# Designing a minibinder for sarcosine oxidase subunit gamma

The target is sarcosine oxidase subunit gamma from Paracoccus.

Target sequence: MAEALATVSRVDGIGMISLRADPEQAGPVLSDVMGFAAPEARQITGSGDRRIGWMSPDEFLCLMPRGEVAQVLQALEQGLSQQHALAVDMSDARVIYDVTGPNADDVLAKLSPANLGALGPHELRRSRAAQTAAAFWRIDGGFRIIGFRSSADYLGLLLKNAALPGSYLAPR

Starting binder: MKYIAYIDKDEVNVEPYKYYYLSDLDDVILILTEEEFKELIKKLDAKVVPNENPLAGFDYIAYIPGGGPILVEVV

Co-folded model of the target and the binder:
């Protein structure tokens, strides 16, 4: 009986705020509100249950326990009131999966063109899983993947199918 | 026959090909003839295998030594 390459788990209870702003001007406010340094390009920073991911030259993704979203959003709006910035609660528009296990890289490599072997411990990639846009970064023992809520069942089935044994090429 | 190839932009010089960006970060979509696909695979020393995931919509995955894979749809 062959073992799956990795465990695929849906993660609930995470709040998500998209912040569109000039990172040089907004970064200090974001760091104050979130409690740790905002990331540089293509990085993700964090402390405890909170993370900030760099999504693009003008977008950060802020992650926190869902119950904290309202207070964090209010604090961001207040601290950014003098800037051209837009913070939006997107928690209900996204889904999160974790892919964990010793062969987690092989799972995502079947679905994404990203070079996962070169992905550093604090790097975030904005790429794809099959035909759907996806962002992902390393966690202990694998990857955390964020996708669109409208594709949540599709993304979950894609990941679970890719985790089936016997279809990876190793070593690379 | 046309090959649609999804490849990390760091793996390829896109200028010889018809290409599109759907994301501003990591990958590019190449629209290739069969001859262009074979040339690209040879240039990258990639190993082409069938995709066994019926949900993914790709026909092949091409593994680049030391790089990210190419996801391939034949149309």
């Amino acid at each position: 009986m062959a073992e799956a390459l990795a465990t695929v788990s849906r993660v609930d209870g995470i709040g998500m705020i998209s912040l569109r702003a000039d990172p040089e001007q907004a970064g200090p406010v974001l760091s104050d509100v979130m409690g740790f340094a905002a990331p540089e390009a293509r990085q993700i920073t964090g402390s405890g249950d909170r993370r900030i991911g760099w999504m693009s030259p003008d977008e950060f993704l802020c992650l926190m326990p869902r119950g904290e979203v309202a207070q964090v959003l209010q604090a961001l709006e207040q601290g950014l009131s003098q800037q051209h910035a837009l913070a939006v609660d997107m928690s209900d528009a996204r889904v999160i999966y974790d892919v964990t296990g010793p062969n987690a890289d092989d799972v995502l490599a079947k679905l994404s063109p990203a070079n996962l072997g070169a992905l550093g411990p604090h790097e975030l990639r904005r790429s794809r899983a099959a035909q759907t846009a996806a962002a992902f970064w390393r966690i202990d023992g694998g990857f955390r993947i964020i996708g669109f809520r409208s594709s949540a069942d599709y993304l979950g089935l894609l990941l679970k199918n890719a985790a089936l044994p016997g279809s990876y090429l190793a070593p690379r | 026959m046309k090959y649609i190839a999804y490849i990390d932009k760091d793996e390829v010089n896109v200028e010889p090909y018809k290409y599109y960006y759907l994301s501003d970060l990591d990958d590019v979509i190449l629209i290739l003839t069969e001859e262009e696909f074979k040339e690209l695979i040879k240039k990258l020393d990639a190993k082409v295998v069938p995709n066994e995931n019926p949900l993914a919509g790709f026909d092949y995955i091409a593994y680049i030594p030391g790089g990210g894979p190419i996801l391939v749809e034949v149309v």

All structures here are computer models, and every binding outcome is predicted from them rather than measured.

## The arginine patch and the binder's loops

Problem: Do Leu22Ala, Leu25Val and Tyr63His together make the starting binder less effective?

Solution: Yes, far less, by prediction. Originally, Leu22 grazes the target's Arg128, Leu25 rests against its Arg126 and Tyr63 against its Leu169. The new design finds no reliable binding position. Lost hydrophobic surface may be responsible, but no single substitution can be blamed. The starting binder remains the parent, the best design so far.

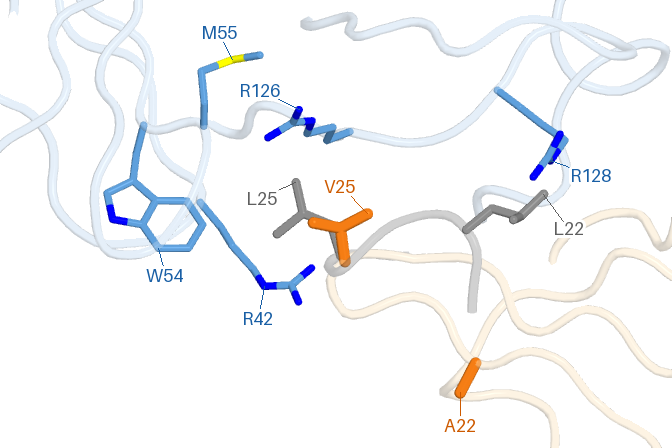
Leu25Val and Leu22Ala overlaid on the parent's pose near target Arg42, Arg126 and Arg128, with old side chains gray, new ones orange and target residues blue. Throughout, dashed lines are the polar contacts of just the one model drawn; the text goes by what most predictions agree on, which may be fewer bonds.

Problem: What is the expected effect of Ile64Val?

Solution: Binding likely improves, and this design becomes the parent. Neither loop residue keeps a lasting hold on the target. Elsewhere, Asp10 gains a salt bridge to target Arg42 and Glu11 a hydrogen bond to target Asn115, suggesting that the smaller side chain lets the binder settle differently.

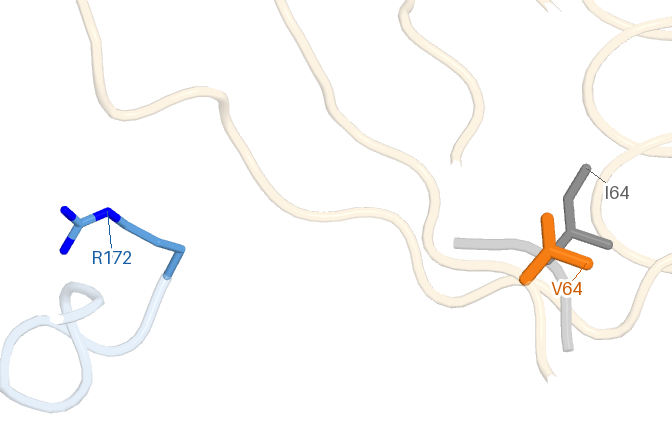
Ile64Val with target Arg172.

Problem: Might Asp27Tyr, Gly67Arg and Glu73Ile together weaken the binder?

Solution: Predicted binding is about equivalent, so the parent stays. Tyr27 gives up aspartate's salt bridge to target Arg128 but lies against that arginine and hydrogen-bonds to it, which may compensate. Arg67, like glycine, only brushes target Asn115, while Ile73 loses glutamate's hydrogen bond to target Gln131.

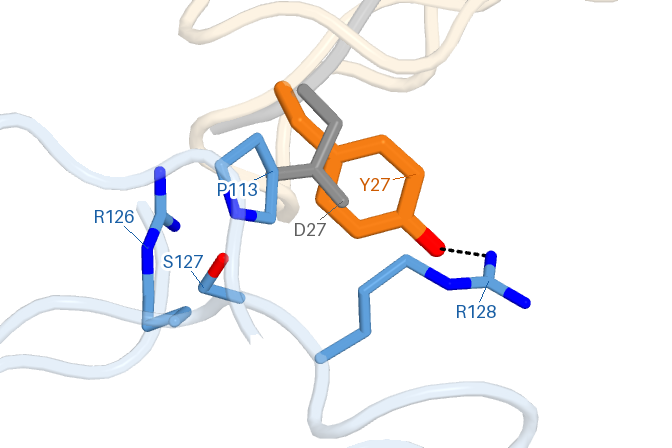
Asp27Tyr with target Pro113, Arg126, Ser127 and Arg128.

Problem: Do Glu11Asp, Ile29Val and Gly57Asn together help or harm?

Solution: Neither, in the model, and none is kept. The shorter Asp11 loses the hydrogen bond to target Asn115, although Asp8 gains one to that residue's backbone. Position 29 stays off the interface, and Asn57 preserves glycine's backbone hydrogen bond to target Gln131.

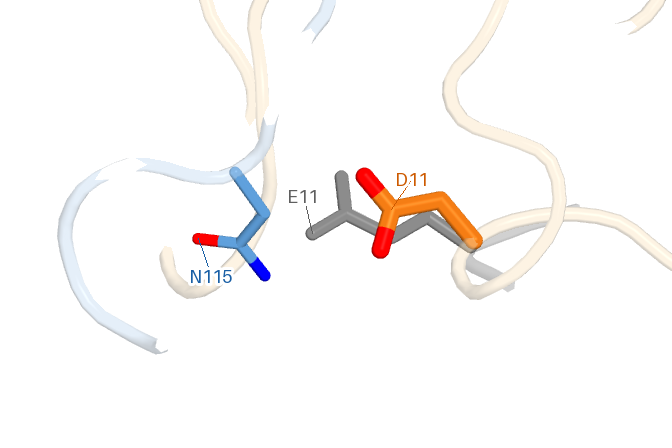
Glu11Asp with target Asn115.

Problem: Does Pro16Lys sacrifice binding strength?

Solution: No, predicted strength is about the same, and the parent is unchanged. This loop position makes no lasting target contact with either residue, which probably explains its tolerance.

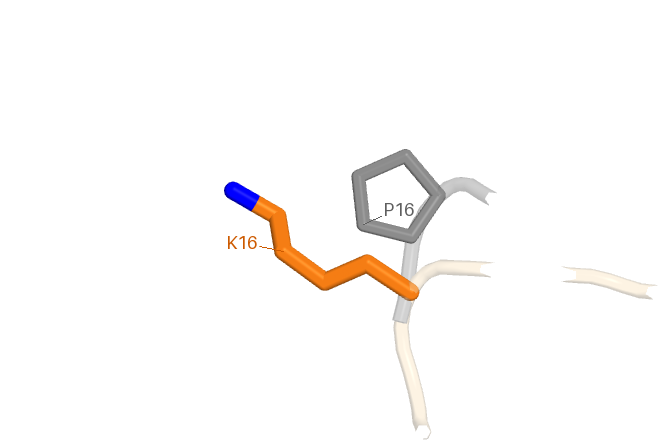
Pro16Lys, with no target residue close enough to draw.

Problem: Does Gly67Glu make the binder less effective?

Solution: Yes, it is predicted to be less effective and is dropped. Both residues merely skim target Asn115. Hydrogen bonds from Asp27 to target Ser127 and from Ala56 to target Gln131 disappear, but they also vanish harmlessly in the previous two designs, so the contacts leave this unexplained. Since arginine was tolerated here alongside other substitutions, negative charge may matter more than size.

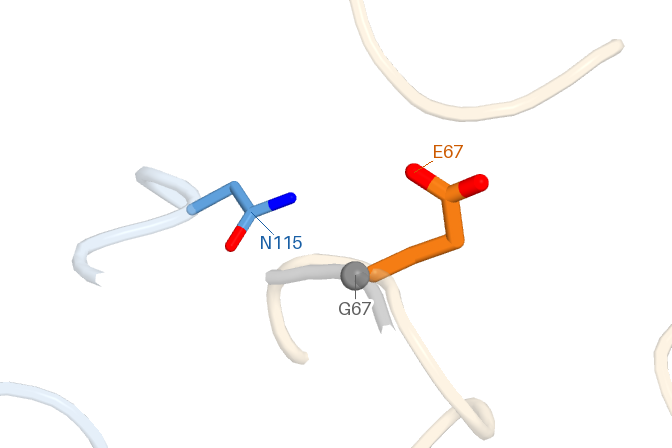
Gly67Glu with target Asn115.

Problem: What is expected from combining Ile7Gln, Phe58Leu and Gly68Tyr?

Solution: Binding is likely much impaired, and the parent stands. In the parent, Ile7 grazes target Pro113, Phe58 leans on target Ala130, and Gly68 skirts the target's loop from Pro113 to Asn115. The variant cannot be placed with confidence. Tyrosine could crowd that loop, or glutamine could unsettle the binder's first strand, but these effects are not separated.

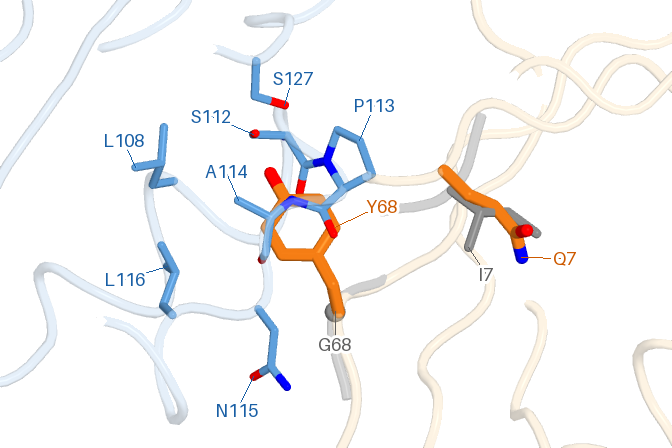
Gly68Tyr and Ile7Gln overlaid on the parent's pose near target Pro113, Ala114 and Asn115.

## The target's helices and the neighboring loop surface

Problem: Would Lys47Val, Asn53Ile and Glu73Arg together give a weaker binder?

Solution: No, the model predicts a stronger one, and all three pass into the new parent. Asn53 hydrogen-bonded to target Asn161, whereas Ile53 nestles against the target's helical residues Lys110, Leu111 and Ala162. Position 47 remains off the interface, and Arg73 gives up the hydrogen bond to target Gln131. The new hydrophobic packing is a plausible cause, though it is not tested alone.

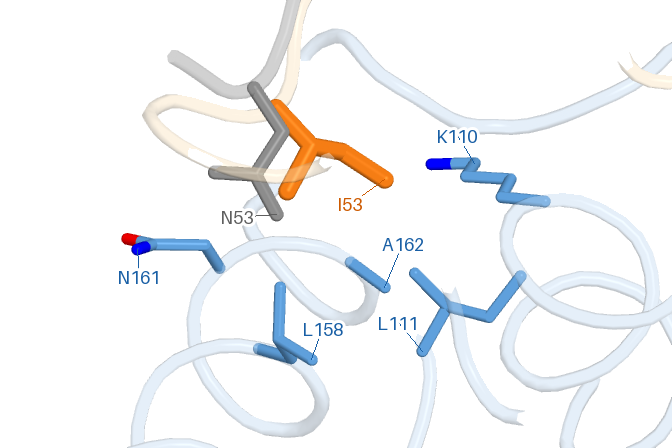
Asn53Ile with target Lys110, Leu111, Leu158, Asn161 and Ala162.

Problem: Do Leu25Phe, Ile53Asn and Phe58Tyr together help or harm?

Solution: Neither, by prediction, so the parent is retained. Leu25 touches target Arg126, Ser127, Arg128 and Ala133, while Phe25 leaves the first two and reaches Gln131 and Thr132. Asn53 trades hydrophobic packing for its former bond to target Asn161. Tyr58 stays on target Ala130 and adds a hydrogen bond to the backbone of target Lys110. Gains and losses may be cancelling.

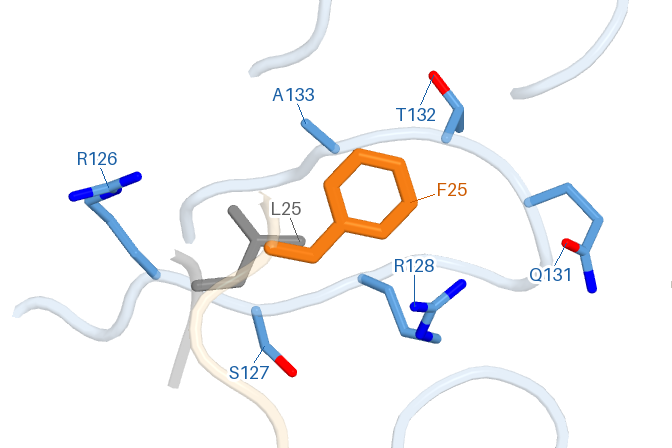
Leu25Phe with the target's Arg126 to Arg128 and Gln131 to Ala133.

Problem: Does Tyr21Leu cost binding strength?

Solution: No, expected strength is roughly preserved, and the parent keeps Tyr21. Neither side chain on this strand engages the target steadily. Ile53 shifts from target Leu111 toward Asn161 without apparent consequence.

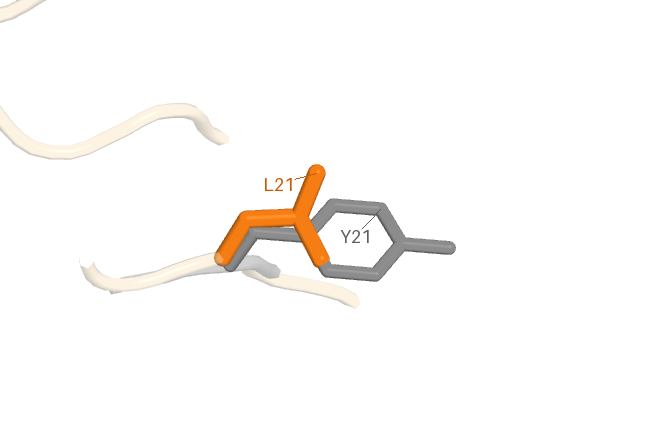
Tyr21Leu, with no target residue within drawing range.

Problem: Does Leu71Asp make the binder less effective?

Solution: Yes, far less in the prediction, and it is discarded. Leu71, on the binder's last strand, sits against target Leu111 and Ser112. With aspartate, no dependable complex emerges, probably because burying a charge against a hydrophobic surface is costly.

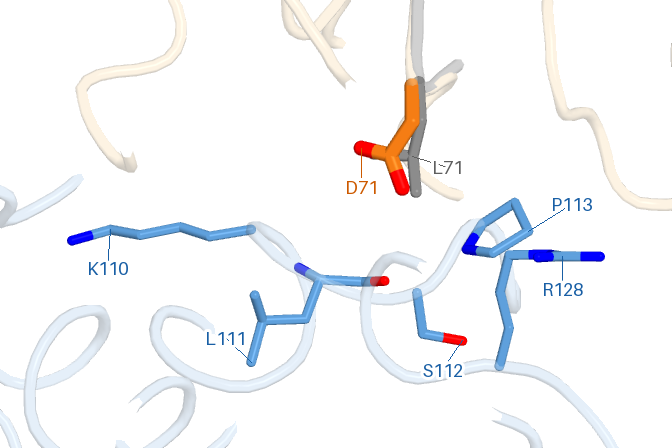
Leu71Asp overlaid on the parent's pose near target Lys110, Leu111, Ser112 and Pro113.

Problem: What is the expected outcome of Leu25Phe alone?

Solution: Binding likely improves, making this the parent. The ring again leaves target Arg126 and Ser127 to spread across Arg128, Gln131, Thr132 and Ala133, apparently outweighing Asp26's lost salt bridge to target Arg125. This suggests that Ile53Asn, Phe58Tyr or both masked the benefit earlier.

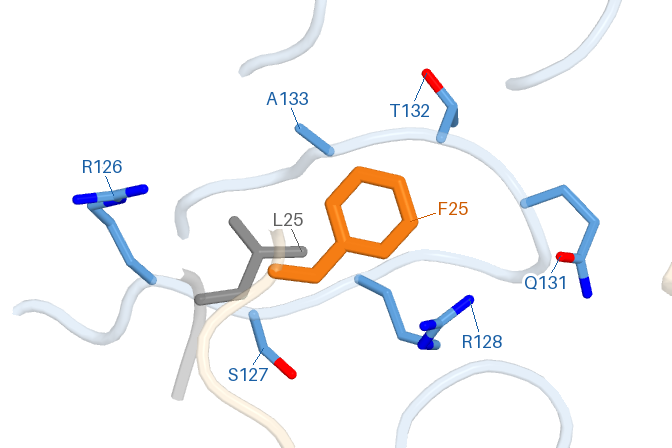
Leu25Phe with target Arg128, Gln131, Thr132, Ala133 and their neighbors.

## Around Pro113, Asn115 and Arg128 of the target

Problem: Might Ile7Thr weaken the binder?

Solution: Yes, it is predicted to be much weaker, so Ile7 stays. Isoleucine's light touch on target Pro113 disappears, as does Asp8's hydrogen bond to the backbone of target Asn115. These losses hardly explain so large a drop. With polar glutamine also appearing in a poor design, Ile7 may be supporting the binder's own fold.

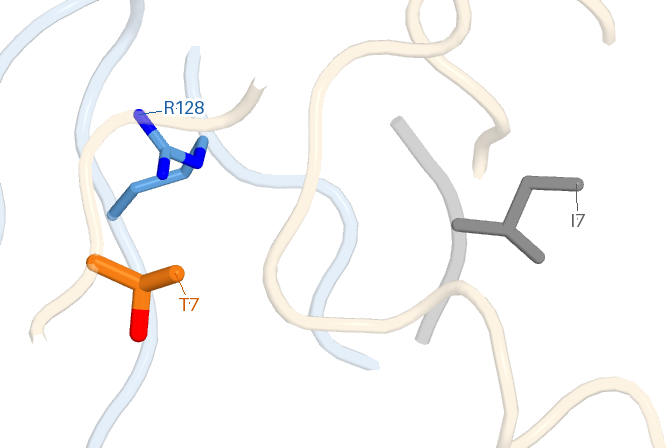
Ile7Thr near target Arg128, with the parent overlaid on the new pose.

Problem: Do Asp27Ile, Ile53Val and Ala56Met together help or harm?

Solution: They harm predicted binding greatly, and none is kept. Ile27 still contacts target Pro113 and Arg128 but offers neither aspartate's salt bridge nor the hydrogen bond tyrosine made. Val53 no longer reaches target Leu111. Met56 meets target Leu111 and Ala130, but alanine's backbone bond to target Gln131 is gone. Phe25 also loses target Gln131 and Thr132. Any of the three substitutions could contribute.

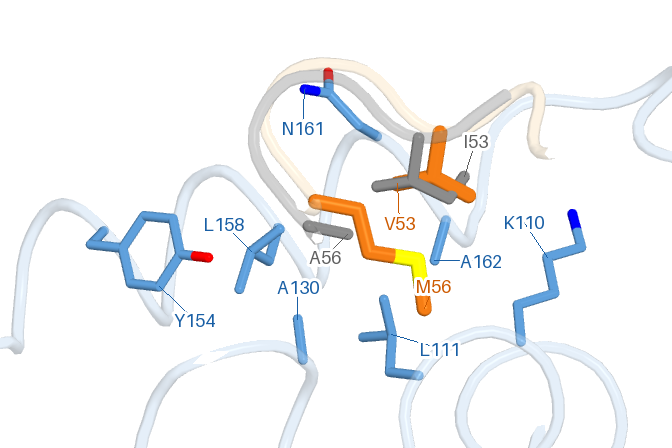
Ile53Val and Ala56Met with target Lys110, Leu111, Ala130, Asn161 and Ala162.

Problem: Does Glu11Tyr sacrifice binding strength?

Solution: Yes, the predicted loss is large, and Glu11 remains. Glutamate lies against target Asn115 and hydrogen-bonds to it, while the tyrosine design has no trustworthy pose. Aspartate lost that bond in a design that held its ground, so the ring's bulk or the missing negative charge seems a likelier cause.

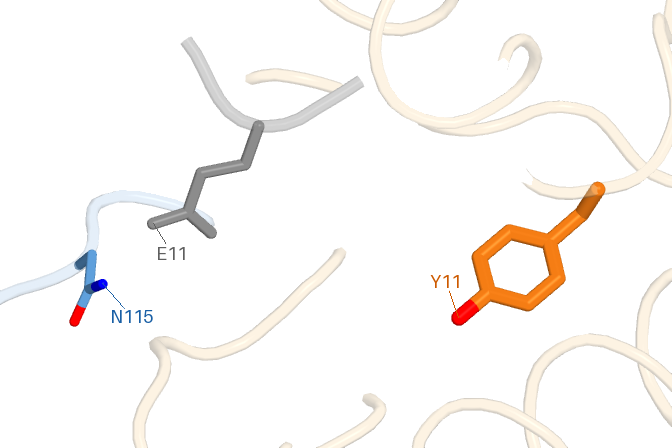
Glu11Tyr overlaid on the parent's pose beside target Asn115.

Problem: Does Phe25Tyr make the binder less effective?

Solution: Yes, by prediction, so Phe25 is retained. Tyrosine keeps target Arg128 and Ala133 but loses Gln131 and Thr132, and Asp26's restored salt bridge to target Arg125 does not make up the difference. The added hydroxyl may prevent the ring from seating fully.

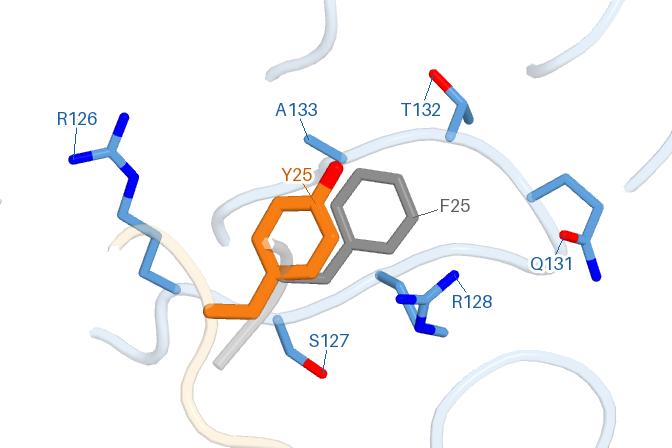
Phe25Tyr with target Arg128, Gln131, Thr132, Ala133 and their neighbors.

## The whole interface

The best design carries Leu25Phe, Lys47Val, Asn53Ile, Ile64Val and Glu73Arg, and is predicted to bind far better than the starting binder.

Final sequence: MKYIAYIDKDEVNVEPYKYYYLSDFDDVILILTEEEFKELIKKLDAVVVPNEIPLAGFDYIAYVPGGGPILVRVV

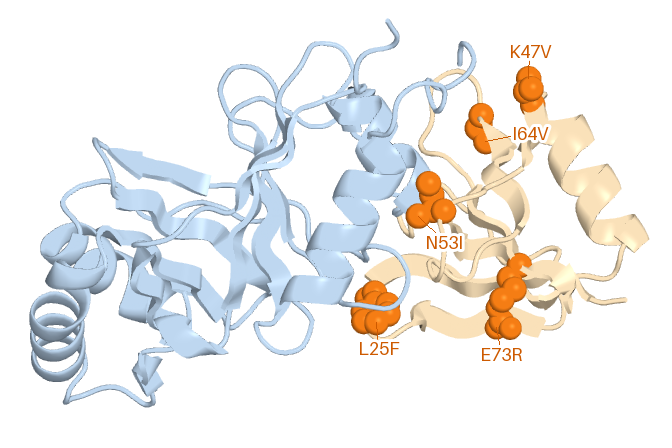
The final complex, with the target pale blue, the binder pale orange and substituted side chains as orange spheres.

The predictions favor hydrophobic packing bordered by acidic residues. Phenylalanine at binder position 25 covers target Arg128 and Gln131 to Ala133 more favorably than leucine or tyrosine. Leu71, Phe58 and Ile53 gather around target Leu111, with the clearest evidence for keeping position 71 hydrophobic. Asp8, Asp10, Asp26 and Asp27 pair with the target's arginines 42, 125, 126 and 128, and Glu11 bonds to target Asn115. Ile7 and Val64 are favored despite little direct contact.

The models argue against aspartate at binder position 71, threonine at 7, tyrosine at 11 and glutamate at 67, while positions 16 and 21 tolerate the substitutions tried.